Engineer: An arginine at the start of a helix, just past a glycine-rich loop, marks this site on acylphosphatase from Lactobacillales. The binder is a 90-residue minibinder.

The target sequence: MKHLSINVDGLVQGVGFRYSTLQVAVELGVTGTVRNELDGSVSIEAEAPQKELYIFLNRVKSSPSPFGKVRKLDYTFSDDLQHYKKFTVIG

The starting design: GEENLSLEERIERAVERFLRENPNLSPEIREFLESRRSFKSFKLSRIEALPSREERFEIFLGFLKMLEKALKKGESPEIIRLGMEDYLGN

How do they meet?

Analyst: Every structure and binding effect here is computed, and none is measured. The arginine is target Arg18. Binder Asp86, in helix 5, forms a salt bridge with it and hydrogen bonds to the target backbone from Val15 through Tyr19. Binder Tyr87 rests against target Val15, Gly16 and Phe67, while binder Met66, Ile79 and Leu82 gather around target Tyr19.

Engineer: What does S45H+I47L+D86W do?

Analyst: Predicted binding is reduced, and the variant has no reliable placement on the target. Binder loop residues Ser45 and Ile47 have little contact to lose, so I suspect the bulky tryptophan replacing Asp86, though the edits aren't separated.

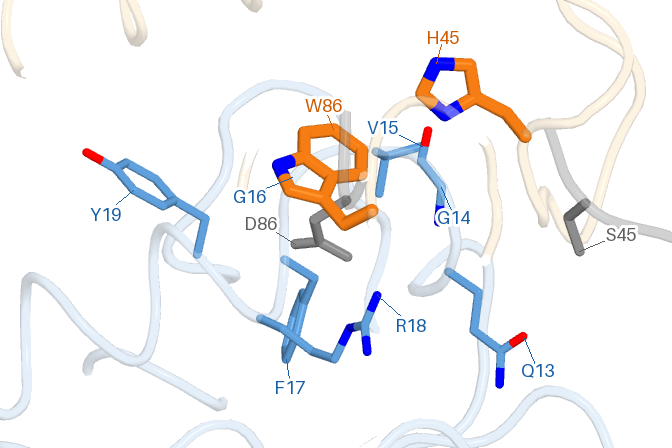
D86W and S45H, laid onto the earlier pose by target Gln13 to Tyr19, with old side chains gray, new ones orange and target residues blue. Here and below, any dashes link polar atoms that lie close in one sampled model; the text follows the consensus of the predictions, so the two can differ.

Engineer: And D86Q alone?

Analyst: Predicted affinity is lower, again without a dependable pose. Glutamine is longer than aspartate and lacks the charge that pairs with target Arg18. It may fit poorly against the backbone there.

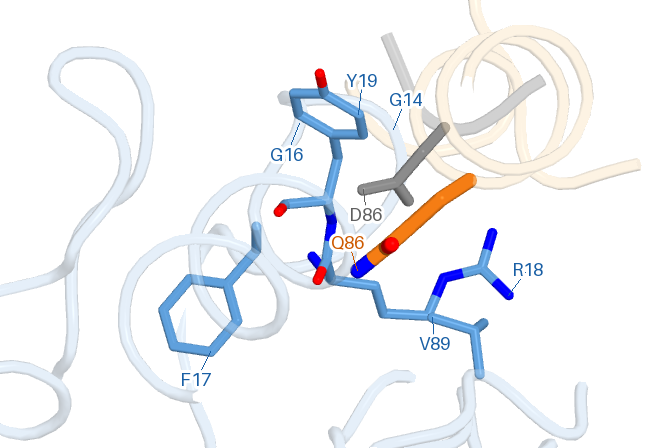
D86Q, laid onto the earlier pose, near target Gly16, Phe17, Arg18 and Tyr19.

Engineer: How about S45N+E48Q+Y87Q?

Analyst: It is inferior to the start by the score, and its pose is uncertain. In the binder's loop, Glu48 gives up the charge that pairs with target Arg71, and Tyr87 loses the ring lying against target Val15 and Phe67. The ring may matter, but no edit is isolated.

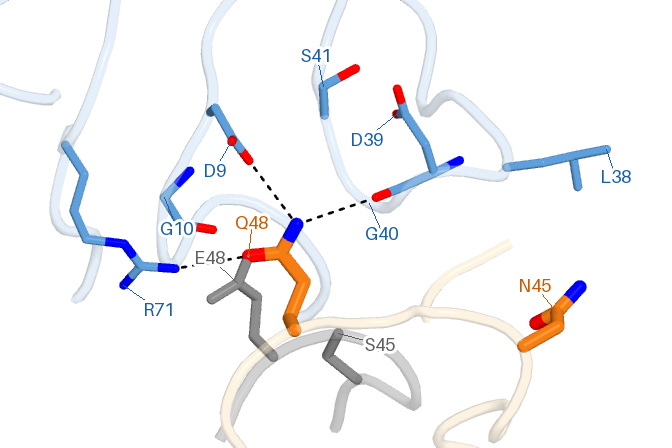
E48Q and S45N near target Gly10, Asp39 and Arg71.

Engineer: What happens with S35N?

Analyst: Predicted binding is essentially unchanged. Neither serine nor asparagine keeps contact with the target from this binder loop position. The start remains the best design so far.

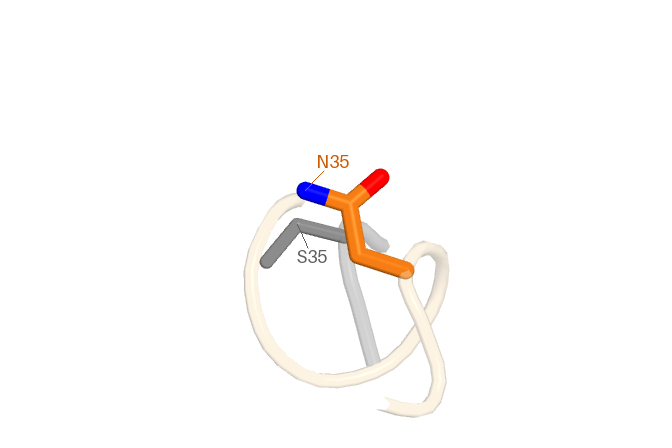
S35N, with no target residue near enough to draw.

Engineer: And P51E+M66Y+D86E?

Analyst: This is predicted to diminish binding, and no trustworthy pose emerges. Binder Pro51 has no lasting contact in the start, while Met66, in helix 4, leans on target Tyr19. Glutamate keeps Asp86's charge but adds a carbon, which may overshoot the backbone site. The other edits could also contribute.

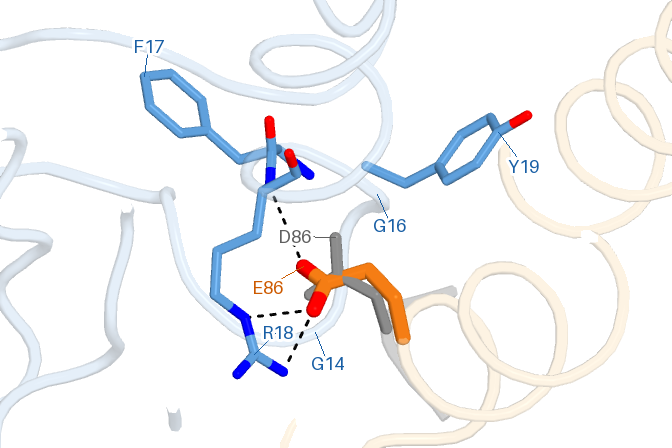
D86E beside target Gly16, Phe17, Arg18 and Tyr19.

Engineer: What about I47K+E48K?

Analyst: Predicted affinity is higher, making this the best design so far. Binder Lys47 only grazes target Asp39 and Gly40, much as isoleucine grazes Asp39. Lys48 has no steady contact, giving up glutamate's salt bridge to target Arg71 and its packing against Gly10 and Leu11. That bridge appears dispensable, but the contacts don't explain the gain.

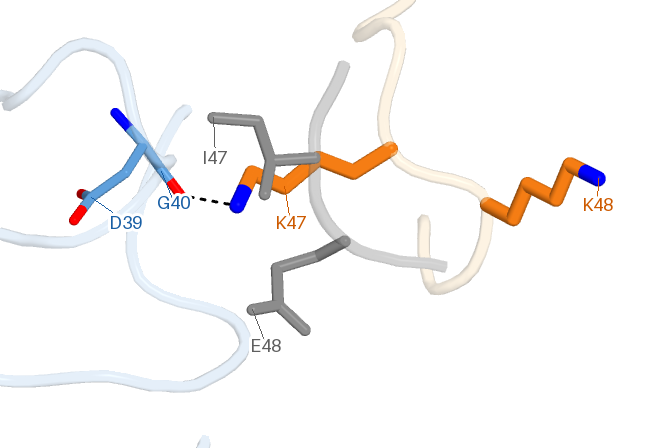
E48K and I47K near target Asp39 and Gly40, with the old binder laid onto the new pose.

Engineer: Building on that, what does K48R+P51A+D86S do?

Analyst: Predicted binding is greatly improved, and all three edits carry forward. Binder Ser86 loses the salt bridge to target Arg18 yet keeps the hydrogen bonds to the backbone from Val15 through Tyr19. A small hydroxyl plausibly suits the exposed amides at the start of a helix.

Binder Arg48 now reaches target Gly14 and hydrogen bonds to its backbone, while Ala51, like proline, just brushes target Leu11. Elsewhere, binder Lys47 settles against target Gln13, and the backbone of binder Glu85 hydrogen bonds to Arg18. No single edit can take the credit.

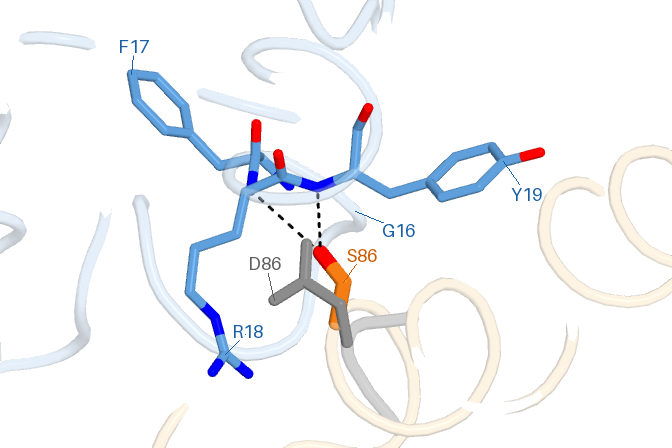
D86S beside target Gly16, Phe17, Arg18 and Tyr19.

Engineer: How does L50F+S86E compare with that design?

Analyst: It is far inferior by the score, with no credible pose. Binder Leu50 sits in the loop, lightly touching target Gly10, Leu11 and Arg71. Ser86 is much more closely engaged, so its replacement is the likelier cause.

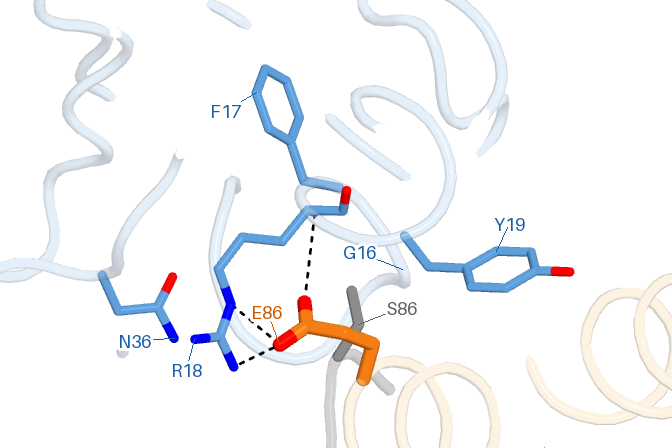
S86E with target Gly16 to Tyr19 and Asn36.

Engineer: And S86E by itself?

Analyst: Predicted affinity is far lower, and the pose is again unresolved. Glutamate alone is therefore enough for a large loss. Although its charge complements target Arg18, it is probably too long to reproduce serine's hydrogen bonds.

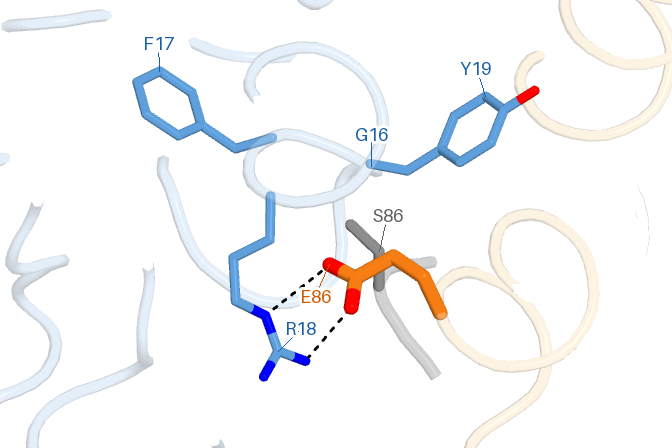
S86E next to target Gly16, Phe17, Arg18 and Tyr19.

Engineer: What comes of E55Q+E58R?

Analyst: Predicted binding is reduced. Both positions lie in binder helix 4. Glu55 forms a salt bridge with target Lys69, whereas neutral Gln55 holds no steady contact. Binder position 58 skims target Phe67 with either side chain. The lost bridge is the simplest explanation, though the charge reversal at 58 may play a part.

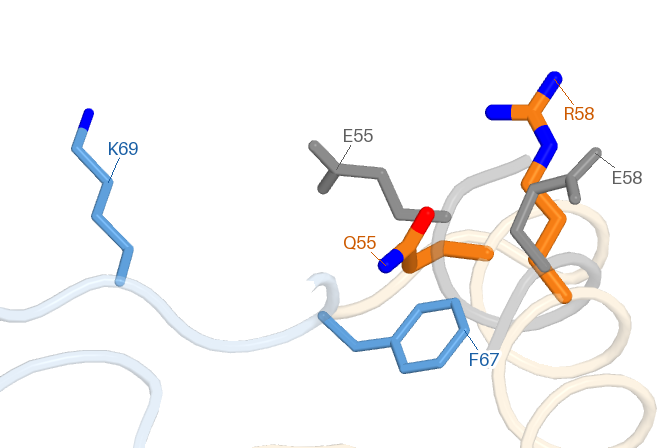
E55Q and E58R near target Phe67 and Lys69.

Engineer: And K47E+E75W+L82R?

Analyst: That is predicted to diminish binding sharply, leaving the binder without a reliable position. It reverses the charge of binder Lys47, which lies against target Gln13, and enlarges loop residue Glu75 at the edge of target Tyr19. It also puts a charge where binder Leu82 meets the target's hydrophobic Val89. Any of these could be costly.

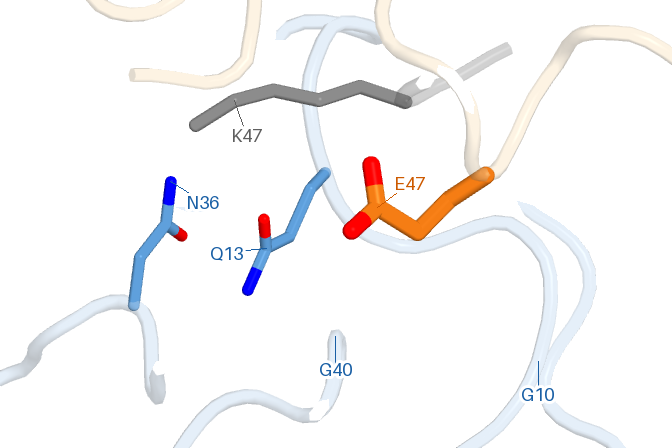
K47E, laid onto the earlier pose, near target Gly10, Gln13, Asn36 and Gly40.

Engineer: What does L82W do?

Analyst: Predicted affinity is about the same, so leucine stays. From helix 5, leucine contacts target Val89. Tryptophan also reaches target Leu22 and Thr88 and hydrogen bonds to the Val89 backbone, while binder Ser86 gains contact with Arg18. The ring fits, but its added contacts bring no clear benefit.

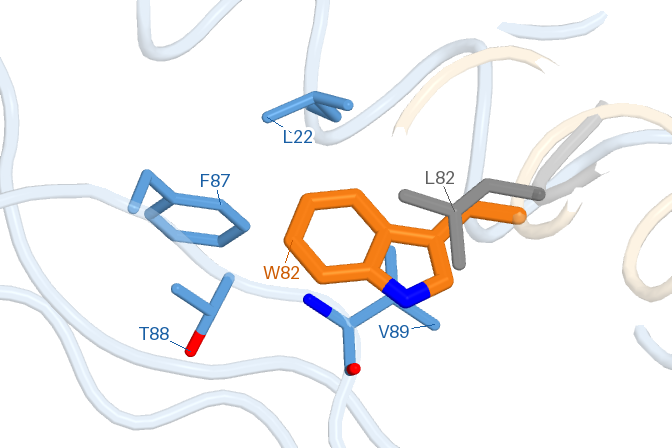
L82W among target Leu22, Phe87, Thr88 and Val89.

Engineer: How about E58A+S86R?

Analyst: By the score it is far inferior, and its placement is uncertain. Binder Glu58 has only a glancing contact with target Phe67. The stronger suspect is arginine at 86, which brings a long, positive side chain toward backbone amides and target Arg18.

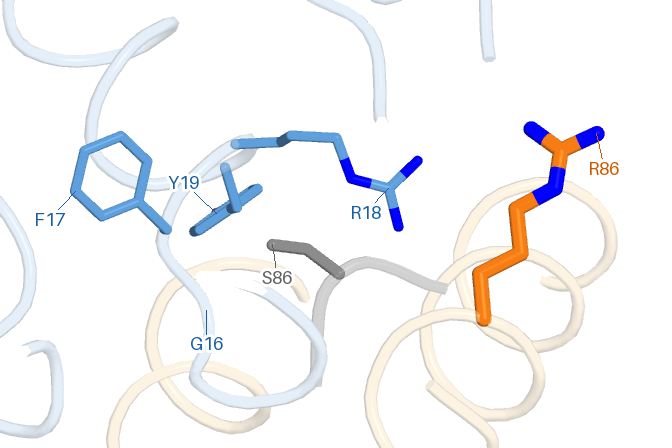
S86R, laid onto the earlier pose, by target Gly16 to Tyr19.

Engineer: And S86D+Y87F?

Analyst: Predicted binding is greatly reduced. Binder Asp86 regains the Arg18 salt bridge, but its backbone no longer hydrogen bonds to target Val15 and Gly16. Binder Lys47 also loses target Gln13, and binder Glu85 loses its bond to Arg18. Binder Phe87 keeps the same partners as tyrosine. This suggests serine seats the binder better, although the missing tyrosine hydroxyl can't be ruled out.

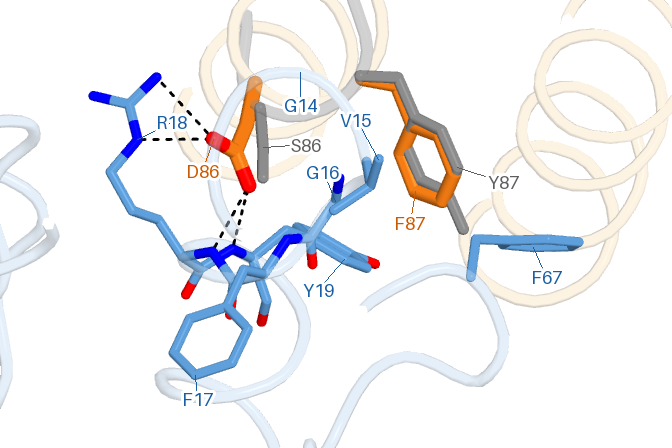
S86D and Y87F with target Gly14 to Tyr19 and Phe67.

Engineer: What about E55N+E58I+S86P?

Analyst: The variant has much lower predicted affinity and no convincing pose. Proline lacks serine's hydroxyl and backbone amide hydrogen, and may distort binder helix 5. Asn55 also lacks the charge to pair with target Lys69. Neither effect can be separated from the edit at 58.

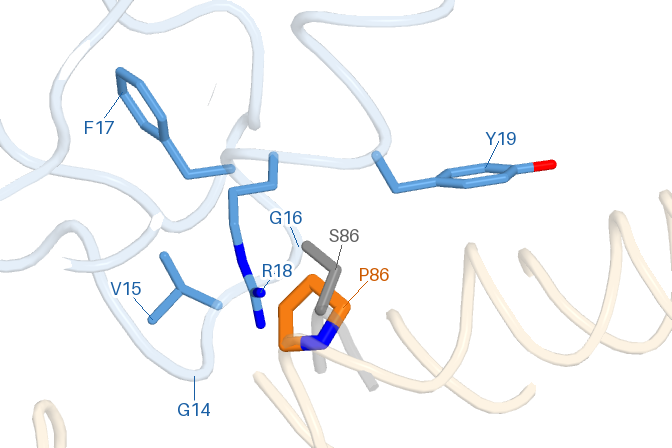
S86P, laid onto the earlier pose, by target Gly14 to Tyr19.

Engineer: And K43I?

Analyst: It is predicted to boost binding and becomes the best design so far. Neither lysine nor isoleucine steadily contacts the target from this spot in binder helix 3. The nearby loop gains contacts, however: Lys47 hydrogen bonds to target Gln13, Arg48 lies against target Leu11, and Leu50 meets target Gly10. The effect may be indirect, through how that loop sits.

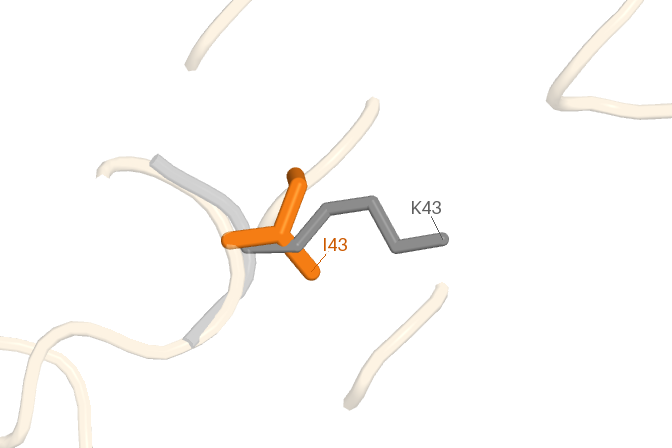
K43I, with no target residue close enough to show.

Engineer: Which design is best overall?

Analyst: The one carrying K43I+I47K+E48R+P51A+D86S relative to the start. It is far superior to the starting design by the score, and its interface is confidently predicted.

Its sequence: GEENLSLEERIERAVERFLRENPNLSPEIREFLESRRSFKSFILSRKRALASREERFEIFLGFLKMLEKALKKGESPEIIRLGMESYLGN

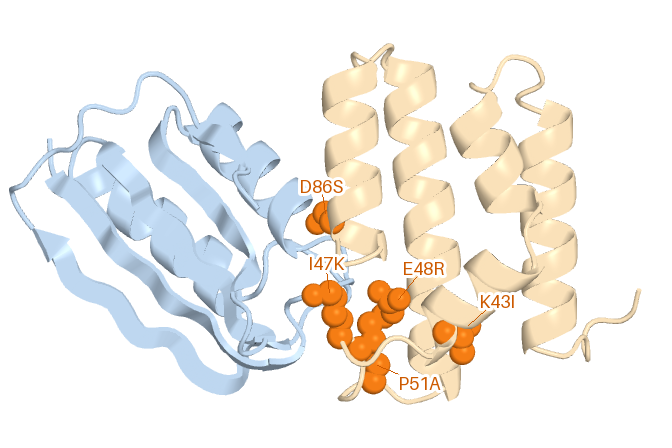
The whole final complex, with the target pale blue, the binder pale orange and side chains that differ from the start as orange spheres.

Engineer: What does this target want from a binder?

Analyst: The predictions favor a small hydrogen-bonding residue at binder position 86, set against the target backbone from Val15 through Tyr19. Aspartate fits, but the best design uses serine and has no salt bridge to Arg18. Around it, they favor hydrophobic cover: binder Tyr87 and Ile59 on target Val15 and Phe67, binder Met66 and Ile79 on target Tyr19, and leucine or tryptophan at 82 on target Val89.

In the binder's loop, the favored design has long, positive hydrogen-bond donors, Lys47 and Arg48, reaching target Gln13 and Gly14. Binder Leu50 and Ala51 lie against target Leu11, and Ile43 seems to help from outside the interface. An acidic residue at binder position 55 appears useful opposite target Lys69.

The predictions argue against glutamine or glutamate at 86, each unfavorable alone. Tryptophan, arginine and proline there also look risky, as do removing the ring at 87 and putting a charge at 82, though that evidence comes only from combined edits.